The starting design is a nanobody that sits against a largely helical face of a putative mitogen-activated protein kinase kinase kinase 7-like protein from Sycon ciliatum. Every structure and effect described here is predicted by computation, and no binding has been measured.

Target sequence: MTRGVGTLRWKSPESVRGEHYNEKADIYSYGVVLWEIFTRQTPYGHLKRETDVEKAIENGHQLPIPPAMPYDYRHLVEACLRPKAANRPCFSDILHDLEVQQVNA

Starting nanobody: QVQLVESGGGLVQAGDSLRLSCAASGRSYSTYSMGWFRQALGKEREFVAVIDWYEDSTYYTDSVKGRFTISRDNAKNTVYLQMNSLKPEDTAVYYCARVFIFPMKNLRSERNYSYWGQGTQVTVSS

In silico complex, binder last:
């Protein structure tokens, strides 16, 4: 109920199903935003009807990863978009890794 | 923040086996790639083994191939290094490490690891 209707294309599978969700649902949405930033495309843009988008997300259809996506960026996107919420990283680990990378750069 | 704690080290004789454990604590551990490195006294730290979560693939340094096996138990957030046919040259402090969520391709490079344990000593006497 609390999730807005206009954000469907960025929702995690568990959120679309109306299941209990937590920080990991937001990690998924973060992954979709990262994908969108790189590809400059609308998530599931080939699907015009919201019911088709809902089914794609619920069925675990993955957003296509273009070959040009850098290796490290791809790994972050793929980790965030894992179908099972428990398999996604948490924000604190993402931030830690970014901070370590920045210091080492 | 993830904490990595190695255990299972000790003093053994050449030819013996040891199993090292690396337990991770954290909210979301089961999906990280994990590796083992070792450092003998007076030497640089060197790659031993890695298990890649994404591909469920394992890679080993040549000197341990066939003798060491890396594995994981996702339910326990634990990675293991089974060390068989131990040799005196395996004597070292063994470190468990977690791969960056966004690594470079060469997982043998320690630059791909963002968290390190304190280490556990393995000593192999002849």
């Amino acid at each position: 109920m609390t999730r807005g209707v206009g954000t469907l294309r960025w929702k995690s599978p568990e959120s679309v199903r109306g299941e209990h969700y937590n920080e990991k649902a937001d990690i998924y949405s973060y992954g979709v935003v990262l994908w969108e930033i790189f590809t400059r495309q609308t998530p599931y843009g080939h699907l015009k009807r919201e019911t088709d988008v809902e089914k794609a997300i619920e069925n675990g259809h993955q957003l296509p990863i273009p070959p040009a996506m850098p290796y490290d960026y791809r790994h972050l996107v793929e980790a965030c978009l894992r179908p099972k919420a428990a398999n996604r990283p948490c924000f604190s680990d993402i931030l830690h890794d970014l901070e370590v990378q920045q210091v080492n750069a | 923040q993830v904490q990595l704690v190695e255990s299972g080290g000790g003093l053994v004789q050449a030819g013996d086996s040891l199993r090292l454990s690396c337990a991770a604590s954290g909210r979301s551990y089961s999906t990280y790639s994990m590796g083992w490195f070792r450092q003998a006294l007076g030497k640089e730290r060197e790659f031993v083994a890695v298990i890649d979560w994404y591909e469920d693939s394992t890679y080993y340094t040549d000197s341990v191939k066939g003798r060491f096996t890396i594995s994981r138990d996702n339910a326990k957030n634990t990675v293991y290094l089974q060390m068989n046919s131990l040799k005196p040259e395996d004597t070292a402090v063994y470190y468990c490490a977690r791969v960056f969520i966004f690594p470079m391709k060469n997982l043998r490079s320690e630059r791909n690891y963002s968290y390190w344990g304190q280490g556990t000593q393995v000593t192999v006497s002849s």

Numbering runs sequentially along each chain, not by an antibody scheme. The binder's CDR3 loop supplies most contacts: Ile101 and Phe102 lie around the target's Leu76, while Arg98 forms a salt bridge with the target's Asp97. Thr31 in CDR1 and Trp53 in CDR2 meet the target's Arg82 and Asn87.

## Candidate 1

The binder's Ile101 touches the target's Leu76, Pro89 and Ile94, and its Phe102 touches target residues including Leu98 and Gln101. What happens with leucine in place of Ile101 and isoleucine in place of Phe102?

The candidate is predicted to bind far more weakly, so the starting design remains the running best. No reliable pose emerges, leaving no contacts to explain why such conservative changes cost so much.

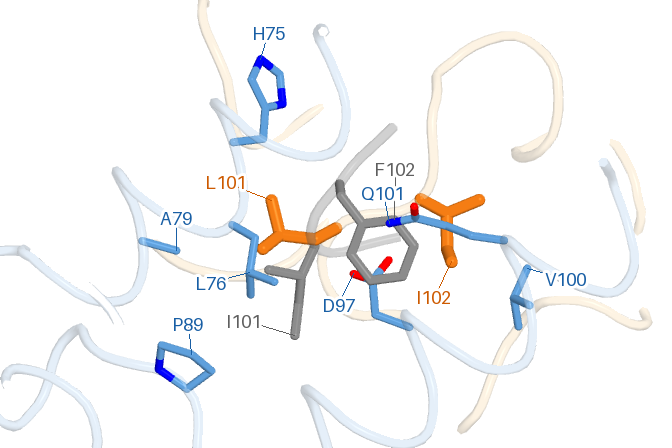
Leucine and isoleucine (orange) replace Ile101 and Phe102 (gray), with target residues including Leu76 and Asp97 in blue. In every panel, a dashed line is a polar contact in that particular model; only those that persist from model to model count as bonds in the text.

## Candidate 2

Ile101 also lies against the target's Asp93 and Asp97, while Met104 only grazes its Tyr71. How does the binder fare with leucine in place of Ile101 and aspartate in place of Met104?

The calculation favors the pair, which becomes the running best. Leu101 keeps touching the target's Pro89, Asp93 and Ile94 and adds backbone hydrogen bonds with its His75 and Leu76. Asp104 stays peripheral. The loop may seat better, though neither change is tested alone.

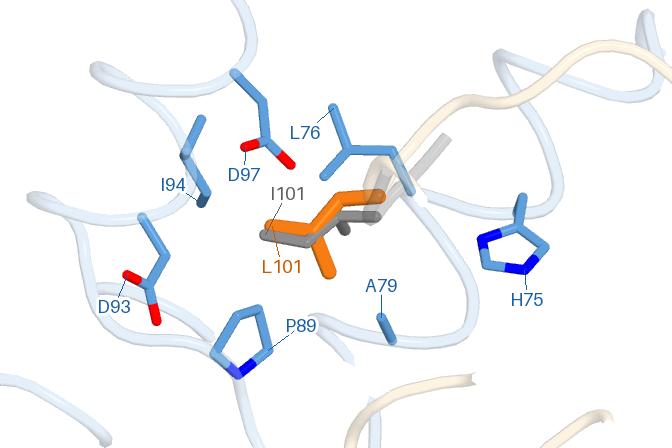
Leucine replaces Ile101 near the target's His75, Leu76, Pro89 and Ile94.

## Candidate 3

Binder residues Tyr32, Phe102, Pro103 and Lys105 touch the target's Asp93, Leu76, His75 and Tyr71, respectively. What follows from phenylalanine in place of Tyr32, isoleucine in place of Phe102, alanine in place of Pro103 and arginine in place of Lys105?

Together they are predicted to strengthen binding, and all are carried forward. Ile102 meets the target's Asp72, Leu76 and Leu98, with a backbone hydrogen bond to its Gln101. Phe32 loses tyrosine's hydrogen bond, Ala103 makes little contact, and Arg105 keeps lysine's partner. Candidate 1's pair is now accommodated, so its effect seems to depend on the surrounding residues.

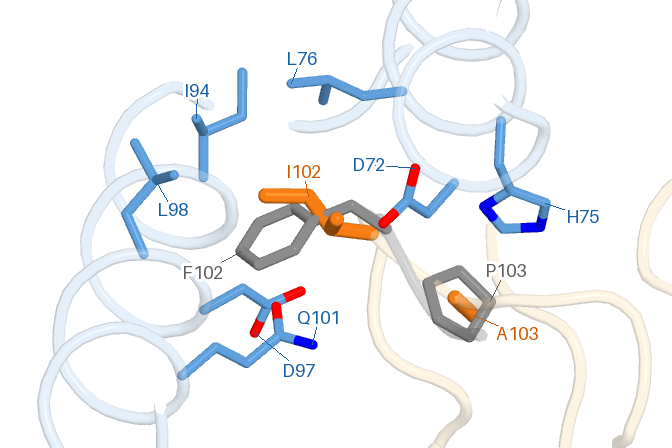
Isoleucine and alanine replace Phe102 and Pro103 near the target's His75, Leu76 and Leu98.

## Candidate 4

The binder's Arg111 has no lasting contact with the target. What does lysine in place of Arg111 do?

It is predicted to be harmless but no help, and is not kept. Lysine makes no lasting contact either, which probably explains the indifference.

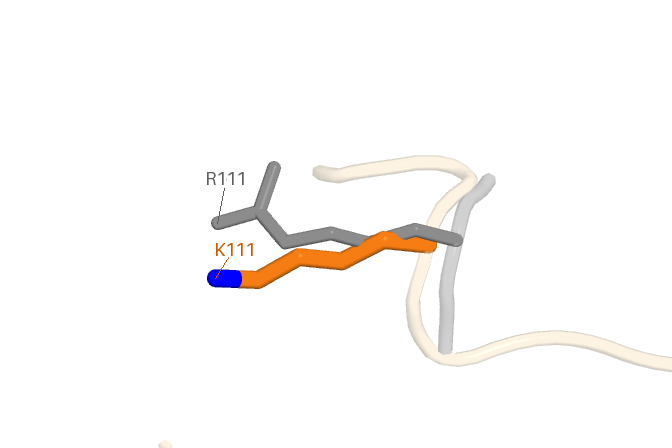
Lysine replaces Arg111, with no target residue close enough to show.

## Candidate 5

The binder's Trp53 rests against the target's Arg82 and Asn87. How does glutamine in place of Trp53 compare?

It is strongly disfavored by the calculation, and tryptophan stays. Gln53 touches the target's His75 and makes a backbone hydrogen bond with its Arg82, but the original packing is gone. The broad indole ring likely provides a surface that glutamine cannot.

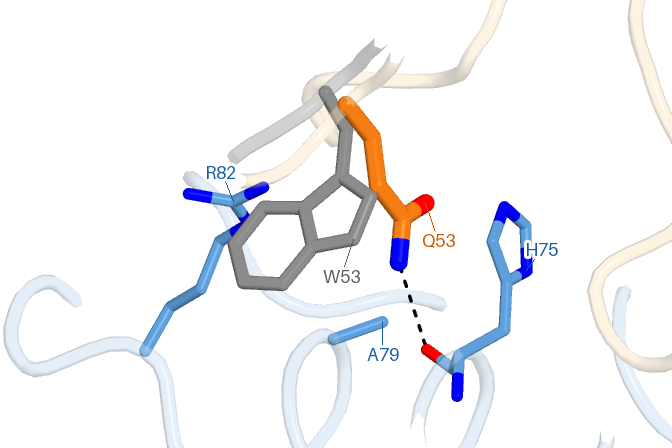
Glutamine replaces Trp53 near the target's His75, Ala79 and Arg82, with the old binder overlaid on the new pose.

## Candidate 6

The binder's Ile102 sits against the target's Asp72, Leu76 and Leu98. What about phenylalanine in place of Ile102?

This reversal is predicted to weaken binding and is dropped. The ring reaches the target's Leu76, Asp97, Leu98 and Gln101, but the Asp72 contact and the backbone hydrogen bond to Gln101 disappear. Since nothing else changes, isoleucine appears the better fit in this loop.

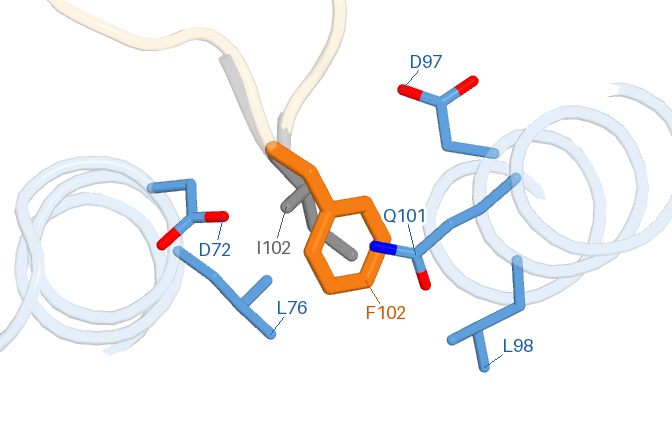
Phenylalanine replaces Ile102 near the target's Asp72, Leu76, Leu98 and Gln101.

## Candidate 7

Binder residues Thr31, Leu101, Ile102 and Tyr115 touch the target's Asn87, Ile94, Leu98 and His96, respectively. What comes of valine in place of both Thr31 and Ile102, isoleucine in place of Leu101 and aspartate in place of Tyr115?

The set is computed to be unfavorable, and the running best stands. Val31 preserves threonine's contacts, but packing against the target's Ile94 and Leu98 is lost, and Asp115 only brushes its His96. Thinner hydrophobic contact is a plausible cause, with no single change to blame.

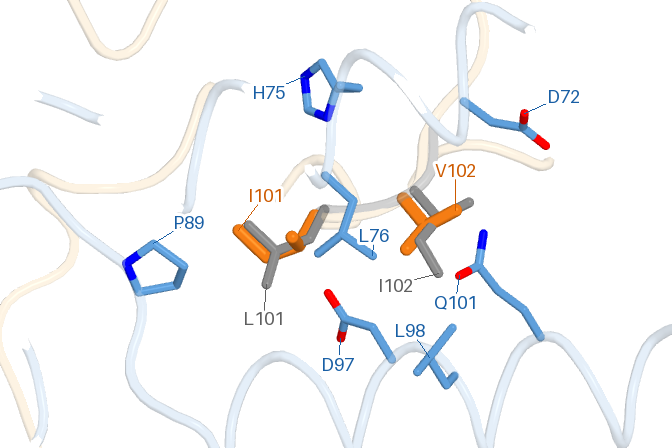
Isoleucine and valine replace Leu101 and Ile102 near the target's Leu76, Pro89 and Leu98.

## Candidate 8

The binder's Phe100 lies across the target's Asp97, Val100 and Gln101. What is the effect of methionine in place of Phe100?

Predicted binding is about the same, so the running best is unchanged. Met100 covers the same residues and adds a backbone hydrogen bond with the target's His75. An aromatic ring seems unnecessary here.

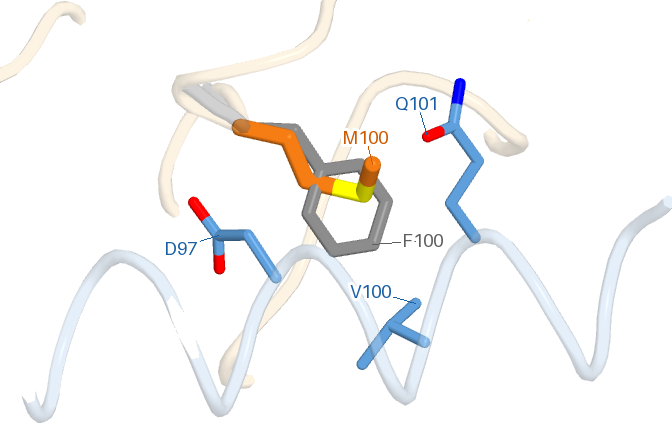
Methionine replaces Phe100 beside the target's Asp97, Val100 and Gln101.

## Candidate 9

The binder's Arg98 pairs with the target's Asp93 and Asp97, while binder positions 100 to 102 cover the patch around Leu76 and Asp97. What results from tyrosine in place of Arg98, leucine in place of Phe100, valine in place of Leu101 and glutamate in place of Ile102?

This candidate is predicted to bind much more weakly and is set aside. Its placement is uncertain, so lost salt bridges and a new negative charge near acidic residues are only possible explanations.

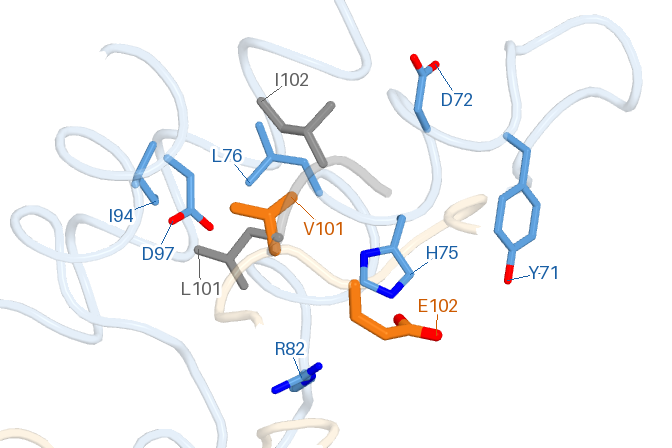
Valine and glutamate replace Leu101 and Ile102, overlaid on the earlier pose near the target's Asp72, Leu76 and Asp97.

## Candidate 10

In the running best, Arg27 bonds with the target's Ser92 and Asp93, and Ala103 skims its Tyr71, Asp72 and His75. How do glutamate in place of Arg27 and asparagine in place of Ala103 fare?

They are predicted to be very harmful, and neither is kept. Glu27 pairs with the target's Lys24 but lies near its Asp93, while Asn103 makes little contact. The binder shifts, and Arg98 loses its salt bridge to the target's Asp97. Repulsion between like charges may contribute.

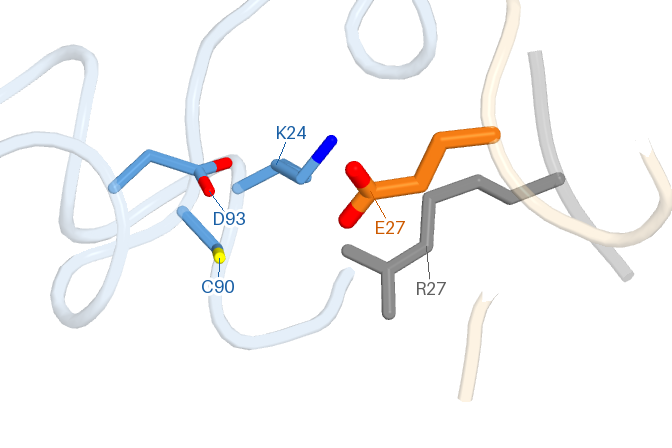
Glutamate replaces Arg27 near the target's Lys24 and Asp93, with the old binder overlaid on the new pose.

## Candidate 11

The binder's Phe100 and Leu101 both contact the target's Asp97, while Ala103 and Arg105 lie by its Tyr71. What happens with tyrosine in place of both Phe100 and Ala103, serine in place of Leu101 and asparagine in place of Arg105?

The calculation heavily disfavors this set, which is discarded. No dependable pose is found. Removing leucine's hydrophobic bulk could matter, but the changes cannot be separated.

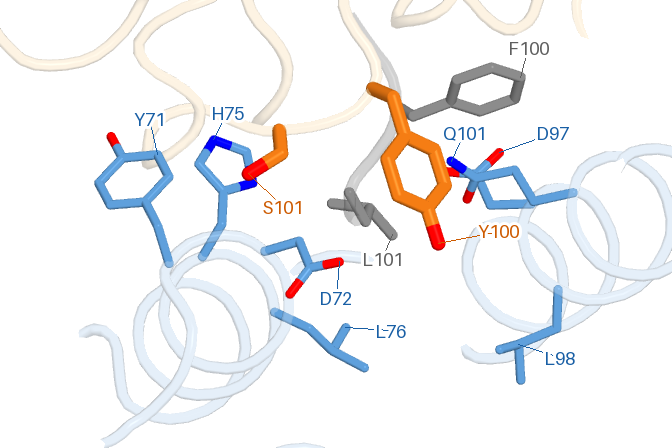
Tyrosine and serine replace Phe100 and Leu101, overlaid on the earlier pose near the target's Leu76 and Asp97.

## Candidate 12

The binder's Phe32 touches the target's Asp93, and Leu101 makes backbone hydrogen bonds with the target's His75, Leu76 and Asp97. What do tryptophan in place of Phe32 and proline in place of Leu101 do?

They are predicted to weaken binding greatly, leaving the running best as it is. The binder cannot be placed with confidence. Proline lacks a backbone NH and restricts loop shape, so it may disrupt those bonds, although the bulkier tryptophan could also interfere.

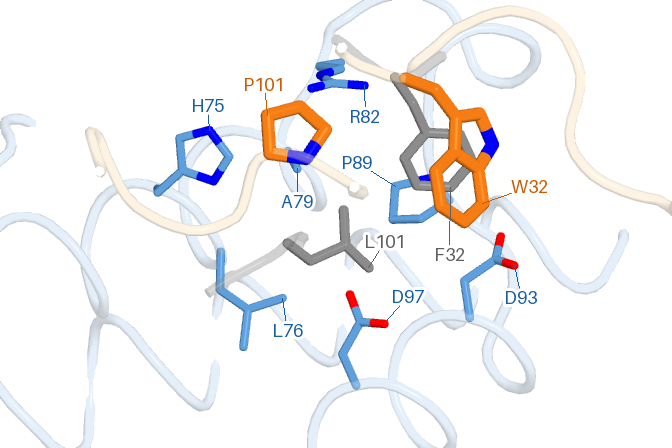
Proline and tryptophan replace Leu101 and Phe32, overlaid on the earlier pose near the target's Leu76 and Asp93.

## Candidate 13

The binder's Leu101 rests on the target's Pro89 and Ile94, and Ile102 on the target's Leu76 and Leu98. What about asparagine in place of Leu101 with phenylalanine in place of Ile102?

The pair is computed to be highly unfavorable and is not adopted. No trustworthy pose remains. Phenylalanine alone costs less in candidate 6, suggesting that a polar amide on this hydrophobic patch adds to the penalty.

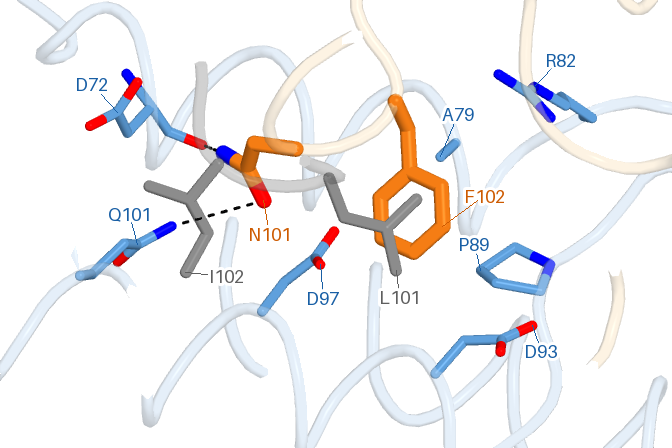
Asparagine and phenylalanine replace Leu101 and Ile102, with the target's Pro89, Asp93 and Asp97.

## Candidate 14

The binder's Leu101 and Ile102 flank the target's Leu76, and Asp104 and Arg105 lie by the target's Tyr71. What follows from tyrosine in place of Leu101, leucine in place of Ile102, glutamate in place of Asp104 and methionine in place of Arg105?

Far weaker binding is predicted, and the running best holds. The pose is too uncertain to interpret. Tyrosine might be too large for leucine's site, but any of the changes could contribute.

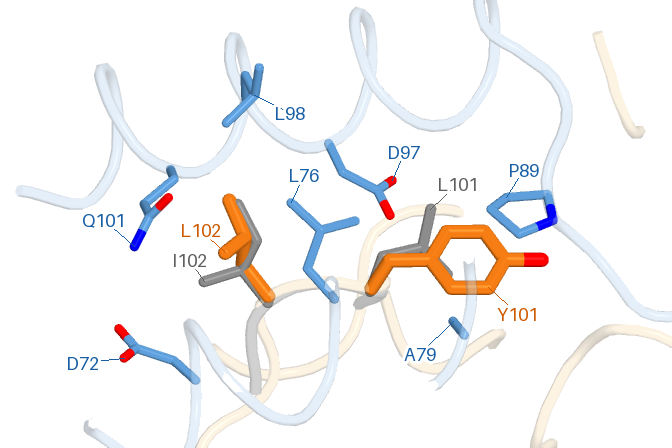
Tyrosine and leucine replace Leu101 and Ile102, with the target's Leu76, Pro89 and Leu98.

## Candidate 15

The binder's Phe100 still covers the target's Asp97, Val100 and Gln101. How does serine in place of Phe100 compare?

The candidate is predicted to bind more tightly and becomes the running best. Ser100 makes a backbone hydrogen bond with the target's His75. Leu101 and Ile102 now press against the target's Asp97, which loses its salt bridge to the binder's Arg98. Methionine makes that His75 bond without benefit, so the gain may come from a small side chain letting its neighbors settle closer.

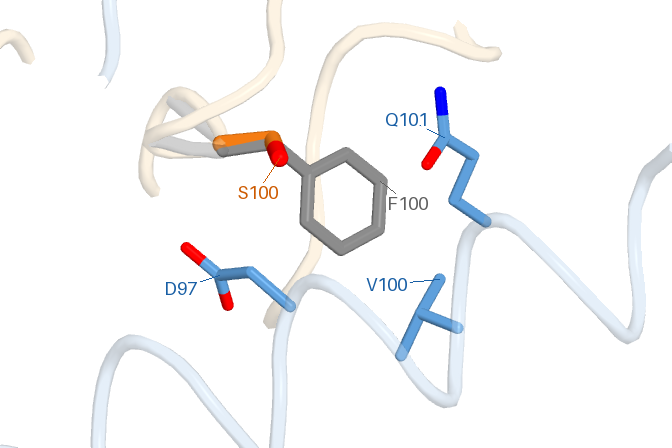
Serine replaces Phe100 beside the target's Asp97, Val100 and Gln101.

## Candidate 16

The binder's Thr31 touches the target's Asn87 and makes a backbone hydrogen bond with its Arg82. What does alanine in place of Thr31 do?

The change is computed to be neutral and is not kept. Ala31 preserves both interactions, as valine does in candidate 7, so threonine's hydroxyl appears dispensable.

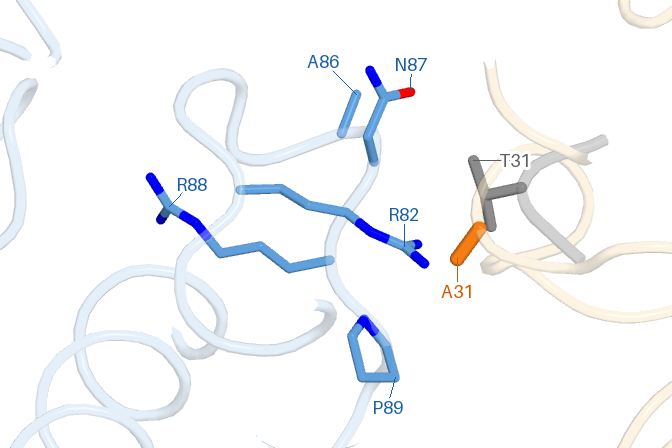
Alanine replaces Thr31 near the target's Arg82 and Asn87.

## Candidate 17

The target's Asp93 forms a salt bridge with the binder's Arg27 and touches its Phe32. What comes of leucine in place of Arg27 and serine in place of Phe32?

Predicted binding hardly moves, and the running best stays. Neither new residue holds a steady contact, and Arg98 loses its bridge to the target's Asp93. The binder's Ser28 now engages the target's Lys24, Cys90 and Asp93, which may compensate.

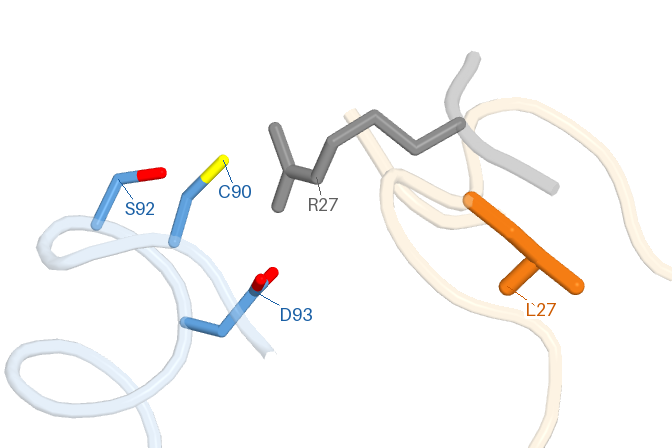
Leucine replaces Arg27 near the target's Cys90, Ser92 and Asp93.

## The overall best

Candidate 15 is the overall best, predicted to bind far more tightly than the starting design, with a confidently modelled interface. Its new residues are Phe32, Ser100, Leu101, Ile102, Ala103, Asp104 and Arg105.

Final sequence: QVQLVESGGGLVQAGDSLRLSCAASGRSYSTFSMGWFRQALGKEREFVAVIDWYEDSTYYTDSVKGRFTISRDNAKNTVYLQMNSLKPEDTAVYYCARVSLIADRNLRSERNYSYWGQGTQVTVSS

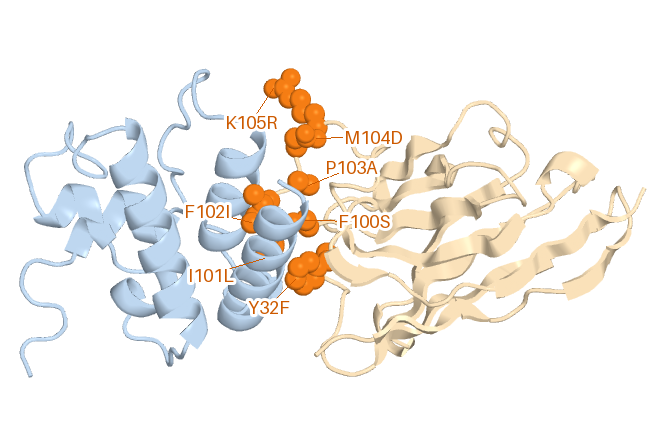
The final complex shows the target in pale blue and the binder in pale orange, with changed side chains as orange spheres.

## What this target wants

The predictions favor a CDR3 loop with aliphatic side chains, Leu101 and Ile102, on the target patch formed by Leu76, Pro89, Ile94 and Leu98, supported by backbone hydrogen bonds. At binder position 100, small serine is preferred to phenylalanine or methionine. At position 53, tryptophan's broad ring against the target's Arg82 and Asn87 is strongly preferred to glutamine.

The binder's Arg27 and Arg98 complement the target's acidic Asp93, though those salt bridges can apparently be traded for other contacts. Binder positions 31 and 111 tolerate the single changes tried.

The calculations disfavor phenylalanine at binder position 102 once the loop has been remodelled. They also argue against serine, asparagine, proline, tyrosine or valine at 101, and against glutamate at 27 or 102, although each of these is tested only alongside other changes. Even the preferred Leu101 and Ile102 are disfavored as a pair in the starting loop, so the predictions support choosing these residues together with their neighbors.